# Designing a minibinder against a DUF2846 domain-containing protein

The binder covers a mixed surface on its target, a DUF2846 domain-containing protein from Acidobacteriota: strands bearing nonpolar side chains, neighbouring loops with polar groups, and a largely hydrophobic stretch near the N-terminus. The starting design is a helical minibinder of 94 residues. All structures and binding outcomes here are computed predictions, not laboratory measurements.

Target sequence: MKNTVYRITGFLGLALLATIQDARAQEPVLASIPFQFTAGQMTLPAGEYKVQRMNDDSSALLVRSTDGNEATIVMTFAASVNAPQTQTKLIFHRYGNHYFLAQVWTAGSTRGRALTKSAKEKEQALGARNEKPDRVTIVARLIPPKP

Starting binder sequence: MKEKIKALAELLLWAAVFQAAHKPSDELRREIGKIIEKMEKPNSDDYKKDFEEFKKKYKKDYDKFGFSKKLREQIRKSAILQLEEQLKELEEQQ

Predicted starting complex, target first:
């Protein structure tokens, strides 16, 4: 069963390669997030954030504050809709006053990125008896990468 | 496997640094790919030489680009935790 090691390394390696692309193909998403939130394994304060999608197939997002004090990487999977998004936006799952980044969408695209529920989010969901969380949308914008 | 997870997390951190600075290249991507290919060999440390040479080659630019030591450590820790979670999920599918 050493093939599990191959599969894991191969899967993670392919995910890593998918995060690397020519800088001209990537436009950061800029969002003002008015609440403390969790992205993957990290809880971040309210503030202004850049969310860097590496490409449409990227398995990783870099989330960093514009003030330079916070950064995290989150692993994602593809999400799709039947019609192009009309807005660039972040979608959060809310349990009481706990917010979890769940999806990132770009205006004009049918493809976006979704996060799996982290251990922290699963714990919150159990406390809510697995009721569906509220979905909170933060409208964002694309910004051109600086040369 | 734990060493390989740490190496993958470091490669992800370096990729993120270069991507945020808008400086990734096809050469950088190919070199990372070769290291990952060697990591796929079971019970082999062959990737370590290429990994150290990669770090040596790109260290000047890596050190120059924007992230503080604190942010780099936050990203490294986050990458390790994410990769470990993915490993755990893959093991549970058996």
């Amino acid at each position: 069963m050493k093939n599990t090691v191959y599969r894991i390394t191969g899967f993670l390696g392919l995910a890593l390669l998918a995060t690397i692309q020519d800088a001209r193909a990537q436009e950061p998403v800029l969002a003002s997030i008015p609440f403390q939130f969790t992205a993957g394994q990290m809880t971040l304060p309210a503030g202004e954030y850049k969310v860097q999608r590496m490409n449409d197939d990227s398995s990783a997002l870099l989330v960093r504050s514009t003030d330079g004090n916070e950064a995290t990487i989150v692993m994602t999977f593809a999400a799709s809709v039947n019609a192009p998004q009309t807005q660039t936006k972040l979608i959060f799952h809310r349990y009481g006053n706990h917010y979890f980044l769940a999806q990132v969408w770009t205006a004009g695209s049918t493809r976006g990125r979704a996060l799996t529920k982290s251990a922290k989010e699963k714990e919150q969901a159990l406390g809510a008896r697995n009721e569906k969380p509220d979905r909170v949308t933060i409208v964002a914008r694309l910004i051109p990468p600086k040369p | 496997m734990k060493e390989k997870i740490k190496a993958l997390a470091e490669l992800l951190l370096w990729a993120a640094v270069f991507q945020a600075a808008h400086k990734p290249s096809d050469e950088l991507r190919r070199e990372i790919g070769k290291i990952i290919e060697k990591m796929e060999k079971p019970n082999s440390d062959d990737y370590k030489k290429d990994f150290e040479e990669f770090k040596k080659k790109y260290k000047k630019d890596y050190d120059k680009f924007g992230f503080s030591k604190k942010l780099r450590e936050q990203i490294r820790k986050s990458a390790i935790l994410q990769l470990e979670e993915q490993l755990k999920e893959l093991e549970e599918q058996q």

Each candidate is made from the best design so far and compared with it. Residues belong to the binder unless identified as the target's.

1. What do L12Q and E40F do to the starting design? Together they are predicted to impair binding, and neither is kept. Leu12, in helix 1, originally rests against target Leu16 and Ile73, while Glu40, in helix 2, meets target Gly10. The candidate has no reliable modelled placement. A polar amide may suit Leu12's greasy neighbours poorly, but either substitution could be responsible.

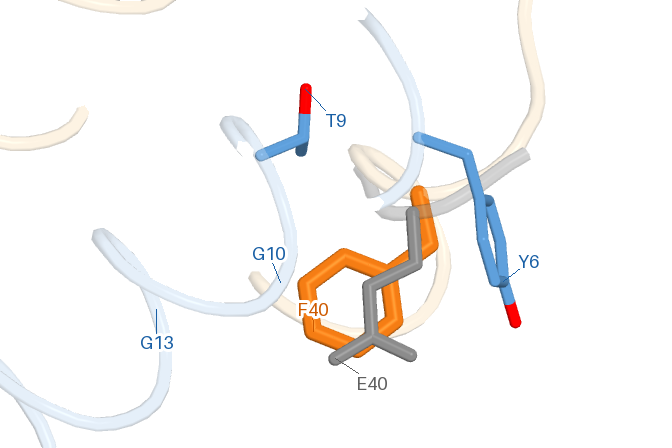
E40F near target Tyr6, Thr9, Gly10 and Gly13, with the old side chain gray, the new one orange and target residues blue. Throughout, dashed lines are the polar contacts of just the one model drawn; the text follows the consensus of the predictions, so the two can differ.

2. How does L12V fare alongside K70A? This candidate is inferior by the score, so the starting design stays. Valine is shorter than leucine and might not reach target Leu16 and Ile73, while alanine removes a lysine that only grazes target Asn69. With the new complex uncertain, neither explanation can be checked.

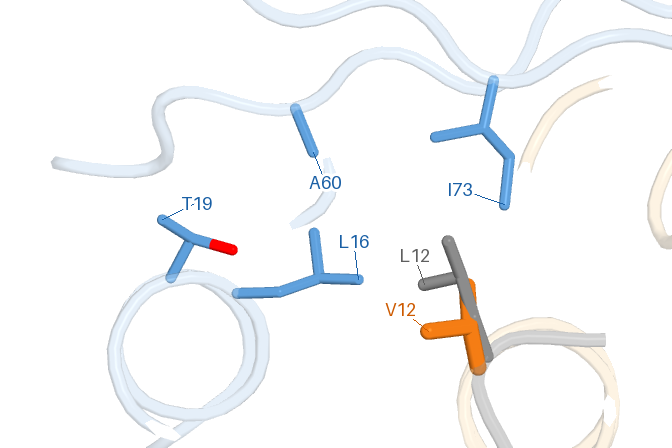
L12V beside target Leu16, Thr19, Ala60 and Ile73.

3. What happens with Q19L alone? It is predicted to improve binding greatly and is carried forward. Gln19, in helix 1, lies against target Met54; leucine keeps that contact and adds target Gln52. A nonpolar side chain probably covers the methionine better, with no amide to strip of water. Elsewhere, Gln74 and Ser78 gain contact with target Met42, while Leu12 draws away from target Ile73 and Ile75 from target Leu62.

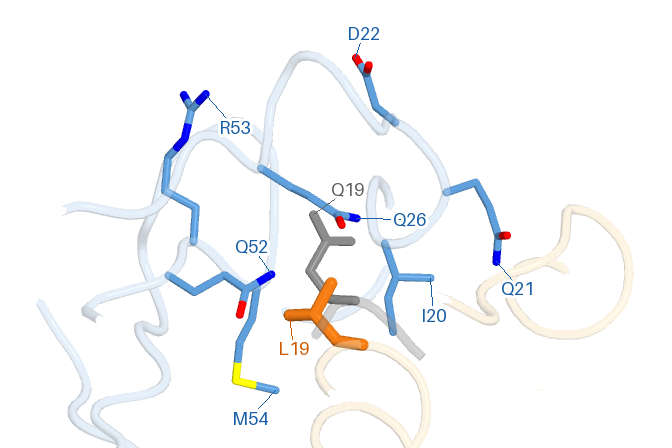
Q19L among target Ile20, Gln52, Arg53 and Met54.

4. What follows from combining L19Q with S25N? The candidate is predicted to bind far more weakly and is set aside. It gives up the leucine lying against target Gln52 and Met54, and its position on the target becomes doubtful. Ser25 has no consistent target contact to lose, and candidate 3 suggests that the return to glutamine is enough to explain the decline.

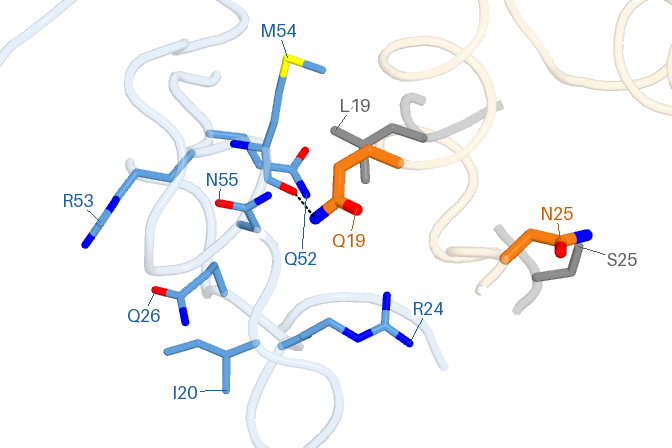
L19Q and S25N with target Ile20, Arg24, Gln52 and Met54.

5. How does the design respond to L12F and I32L? The pair is predicted to be very harmful and is dropped. Beforehand, Leu12 touches target Leu16 and Ile32 has no stable target partner; afterwards, the binder cannot be placed with confidence. The phenyl ring may crowd the interface, or the altered branching at position 32 may disturb the binder's own packing.

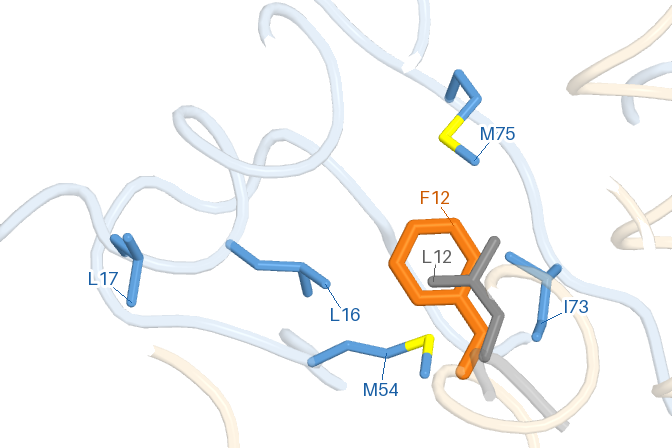
L12F near target Leu16, Met54, Ile73 and Met75.

6. What is the effect of A16I with E85S? By the score it is far inferior, and neither substitution stays. Ala16 sits against target Leu62, and Glu85 hydrogen-bonds to target Gln41. No trustworthy complex emerges for the candidate. Isoleucine may be too bulky for the first site, serine too short for the second, or both.

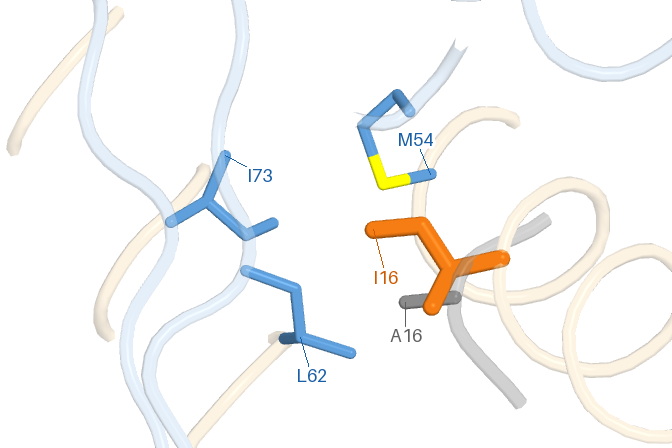
A16I beside target Met54, Leu62 and Ile73.

7. Where do M39F and A79Y leave the design? They are predicted to impair binding severely and are discarded. Met39 only brushes target Tyr6, and Ala79 makes no lasting target contact, so the old contacts do not explain the result, and the new ones are uncertain. The added aromatic rings might disrupt how the binder's helices fit together.

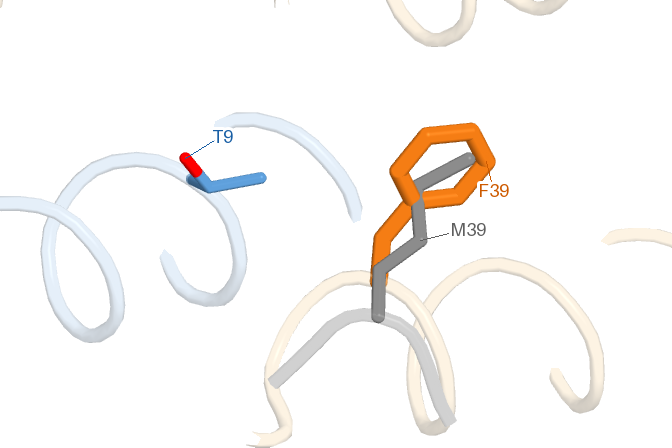
M39F near target Thr9, with the candidate laid onto the earlier design's pose.

8. What does N43D do by itself? It is predicted to be harmful, so Asn43 remains. This loop residue hydrogen-bonds to target Tyr6 through both backbone and side chain. Aspartate loses those bonds and merely skims target Asn3, although Pro24 gains contact with target Ala23. Exchanging an amide for a charged group that cannot donate a hydrogen bond plausibly accounts for the loss.

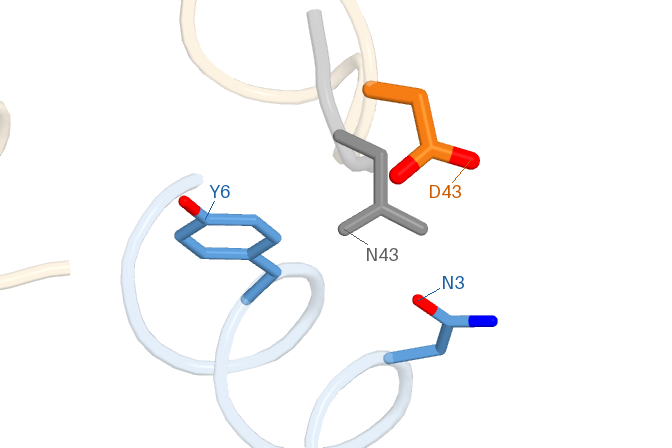
N43D with target Asn3 and Tyr6.

9. How do A16W and Q94M perform together? Much weaker binding is predicted, and the best design so far stands. Ala16 adjoins target Leu62, and the terminal Gln94 meets target Met1. The candidate's pose is too uncertain to read. Fitting tryptophan into an alanine's space seems the likelier difficulty, though this pairing cannot establish that.

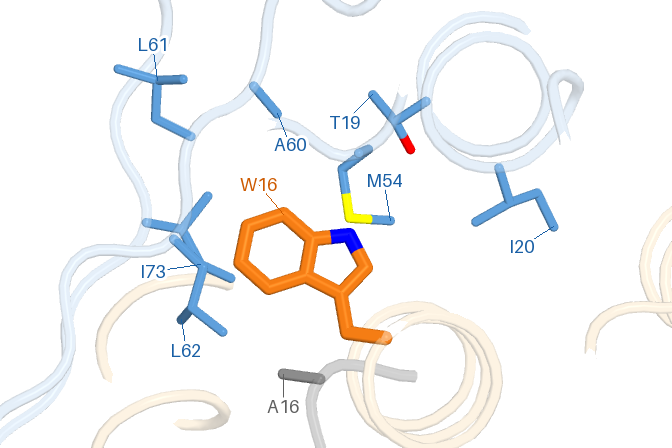
A16W among target Met54, Ala60, Leu62 and Ile73.

10. What comes of Q74R and S78N, both in helix 4? The candidate is predicted to bind much more tightly and becomes the best design so far. Arg74 retains glutamine's contact with target Met42 and adds a salt bridge to target Glu70. Ser78 touches target Met42 and hydrogen-bonds to target Thr72, whereas Asn78 lies against both Gln41 and Met42 of the target. Glu85 also gains contact with target Ser118. Complementary charge and a longer polar side chain could each help, but their contributions cannot be separated.

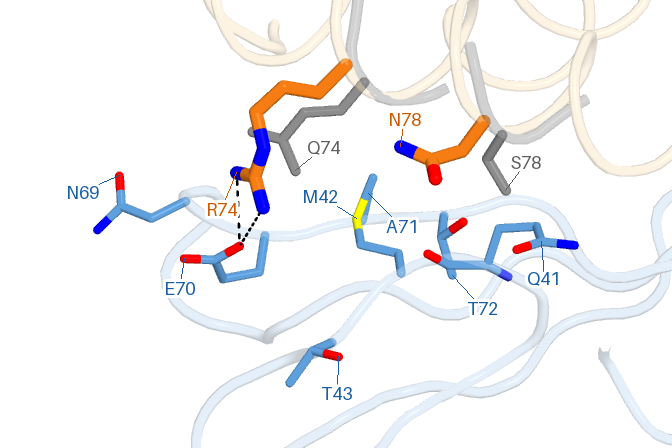
Q74R and S78N with target Gln41, Met42, Glu70 and Thr72.

11. What do L19W and M39L bring? They are predicted to be strongly harmful and are not retained. Trp19 still meets target Met54 but trades target Gln52 for Ile20, while Ala15, Pro24 and Leu28 all lose contact with that same isoleucine. Position 39 is marginal to the interface before and after. The large indole ring may be displacing its neighbours from the target.

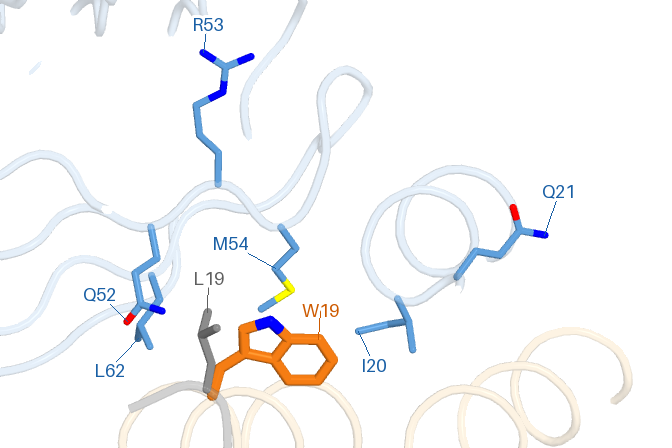
L19W beside target Ile20, Gln52, Met54 and Leu62.

12. How does F67V with L90Y compare? It is greatly inferior by the score, so both are left behind. Phe67, in a loop, leans on target Ala71, and Leu90 on target Phe11. The candidate yields no dependable arrangement. Valine could leave a gap where the ring was, or tyrosine could fit poorly near the end of helix 4.

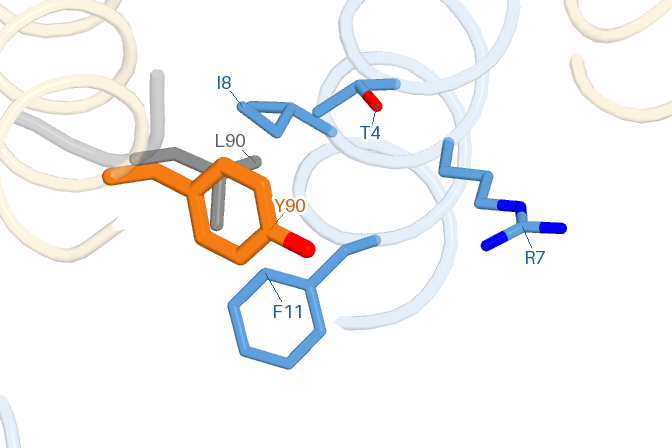
L90Y near target Thr4, Arg7, Ile8 and Phe11.

13. What results from L19M and Y58Q? The pair is predicted to be harmless but brings no clear gain, so the best design so far is unchanged. Met19 touches target Gln52 and Met54 just as leucine does, suggesting that a flexible nonpolar chain of similar size can do the same job. Position 58, in helix 3, has no regular target contact with either side chain.

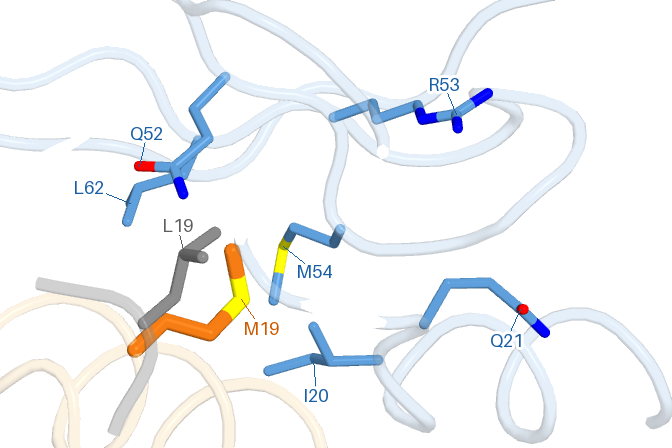
L19M with target Ile20, Gln52, Met54 and Leu62.

14. How do H22G and Q86M affect the design? They are predicted to improve binding, and both are carried forward. Glycine gives up His22's contact with target Lys146. Met86 keeps glutamine's contact with target Met75 and exchanges target Phe11 for Phe77, a nonpolar setting that should suit methionine. Arg74 and Asn78 gain hydrogen bonds to the target backbone at Thr43 and Ala39, respectively, while Ala15 and Leu28 leave target Ile20. Helix 4 may be better seated, though neither substitution can take sole credit.

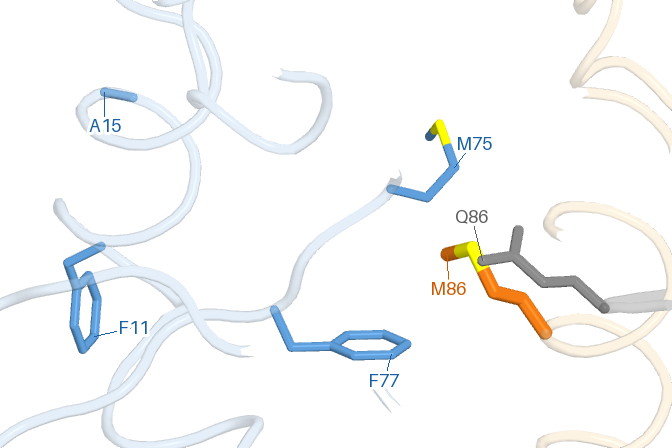
Q86M among target Phe11, Ala15, Met75 and Phe77.

15. What is the outcome of L13H alone? It is predicted to impair binding sharply, and Leu13 stays. Either side chain makes only glancing contact with target Ile73. The losses appear in helix 4: Ile75 parts from target Thr72, and Asn78 loses its hydrogen bonds to the backbone of target Ala39 and Gln41. Leucine may therefore support the binder's internal packing in a way that the more polar histidine cannot.

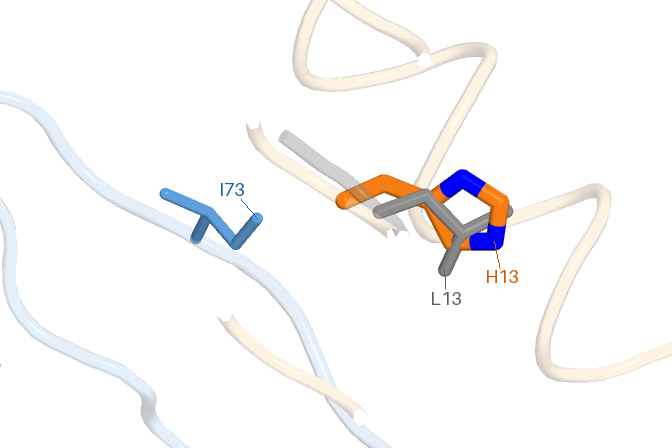
L13H beside target Ile73, with the old binder laid onto the new pose.

16. How does A16L fare on its own? This candidate is predicted to bind far more weakly, so alanine is kept. Leu16 meets the same target residues, Leu62 and Ile73. Although Ile32 gains target Ile20, Ala20 loses target Arg64, Ile75 loses target Thr72, and Arg74 loses its bond to the backbone of target Thr43. Extra bulk probably wedges the surfaces apart, which also fits the isoleucine and tryptophan candidates at this position.

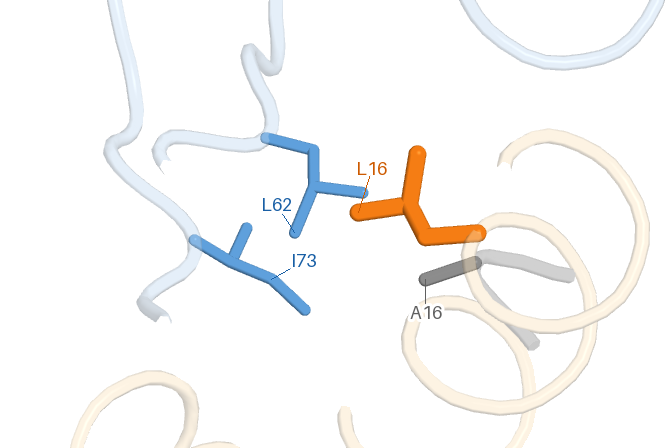
A16L with target Leu62 and Ile73, the old binder laid onto the new pose.

17. What happens when L12W accompanies E85D? The result is far inferior by the score and is not adopted. Trp12 presses against target Ala60, Ile73 and Met75, which leucine only grazes. Asp85 preserves the hydrogen bond to target Gln41 but loses glutamate's contact with target Ser118 and its bond to the backbone of target Ala119. Arg74 and Asn78 also lose bonds to the target backbone. Aspartate may be too short, or the ring may push helix 4 out of place.

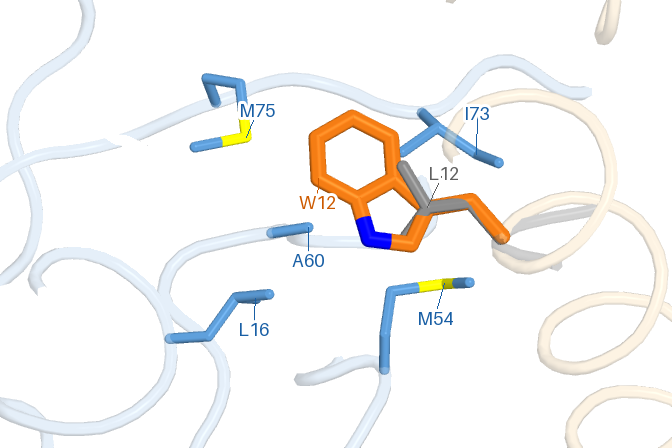
L12W near target Ala60, Ile73 and Met75, with the old binder laid onto the new pose.

18. What do L12F and N78L do in combination? They are predicted to be highly harmful, and neither is kept. Leu12 touches the target only lightly, but Asn78 hydrogen-bonds to target Thr72 and the backbone of target Ala39 and Gln41. A leucine side chain cannot make such bonds, and phenylalanine may add crowding. Both explanations remain tentative because the candidate has no convincing modelled fit.

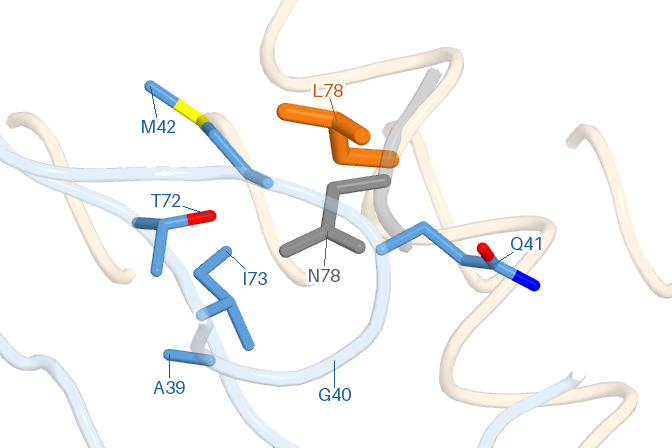
N78L near target Ala39, Gln41, Met42 and Thr72, with the candidate laid onto the earlier design's pose.

The best design overall is candidate 14, which carries Q19L, H22G, Q74R, S78N and Q86M. Its interface is modelled with confidence, and it is predicted to bind far more tightly than the starting design.

Final binder sequence: MKEKIKALAELLLWAAVFLAAGKPSDELRREIGKIIEKMEKPNSDDYKKDFEEFKKKYKKDYDKFGFSKKLRERIRKNAILQLEEMLKELEEQQ

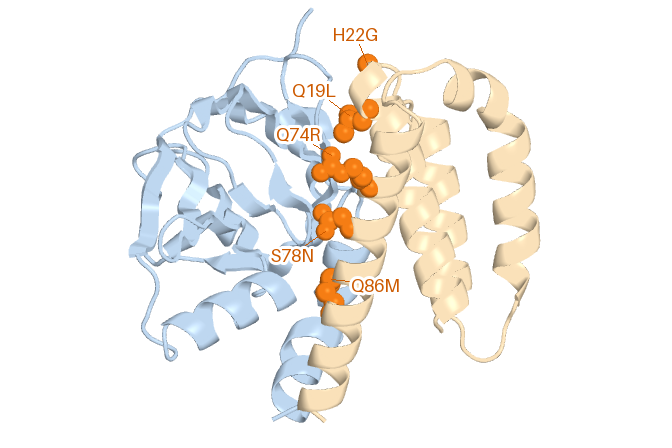
The whole final complex, with the target pale blue, the binder pale orange and side chains that differ from the start as orange spheres.

For this target, the predictions favor compact nonpolar side chains on helix 1. Position 16 suits alanine, close against target Leu62 and Ile73. Position 19 suits leucine, or about equally methionine, over target Gln52 and Met54.

Along helix 4, they favor a mixture of packing and polar contacts. Leu71, Ile75, Leu83 and Met86, helped by the loop residue Phe67, cover the target strand from Ala71 to Phe77. Arg74 pairs with target Glu70, and Glu89 with target Lys122. Asn78 and Gln82 offer amides to the target backbone, while Glu85 is long enough to reach both Gln41 and Ala119 of the target.

The predictions argue against enlarging Ala16 and against glutamine at 19, histidine at 13 or aspartate at 43. Replacing Leu12, placing tryptophan at 19, shortening Glu85 and making position 78 nonpolar also look unfavorable, although that evidence comes only from paired substitutions.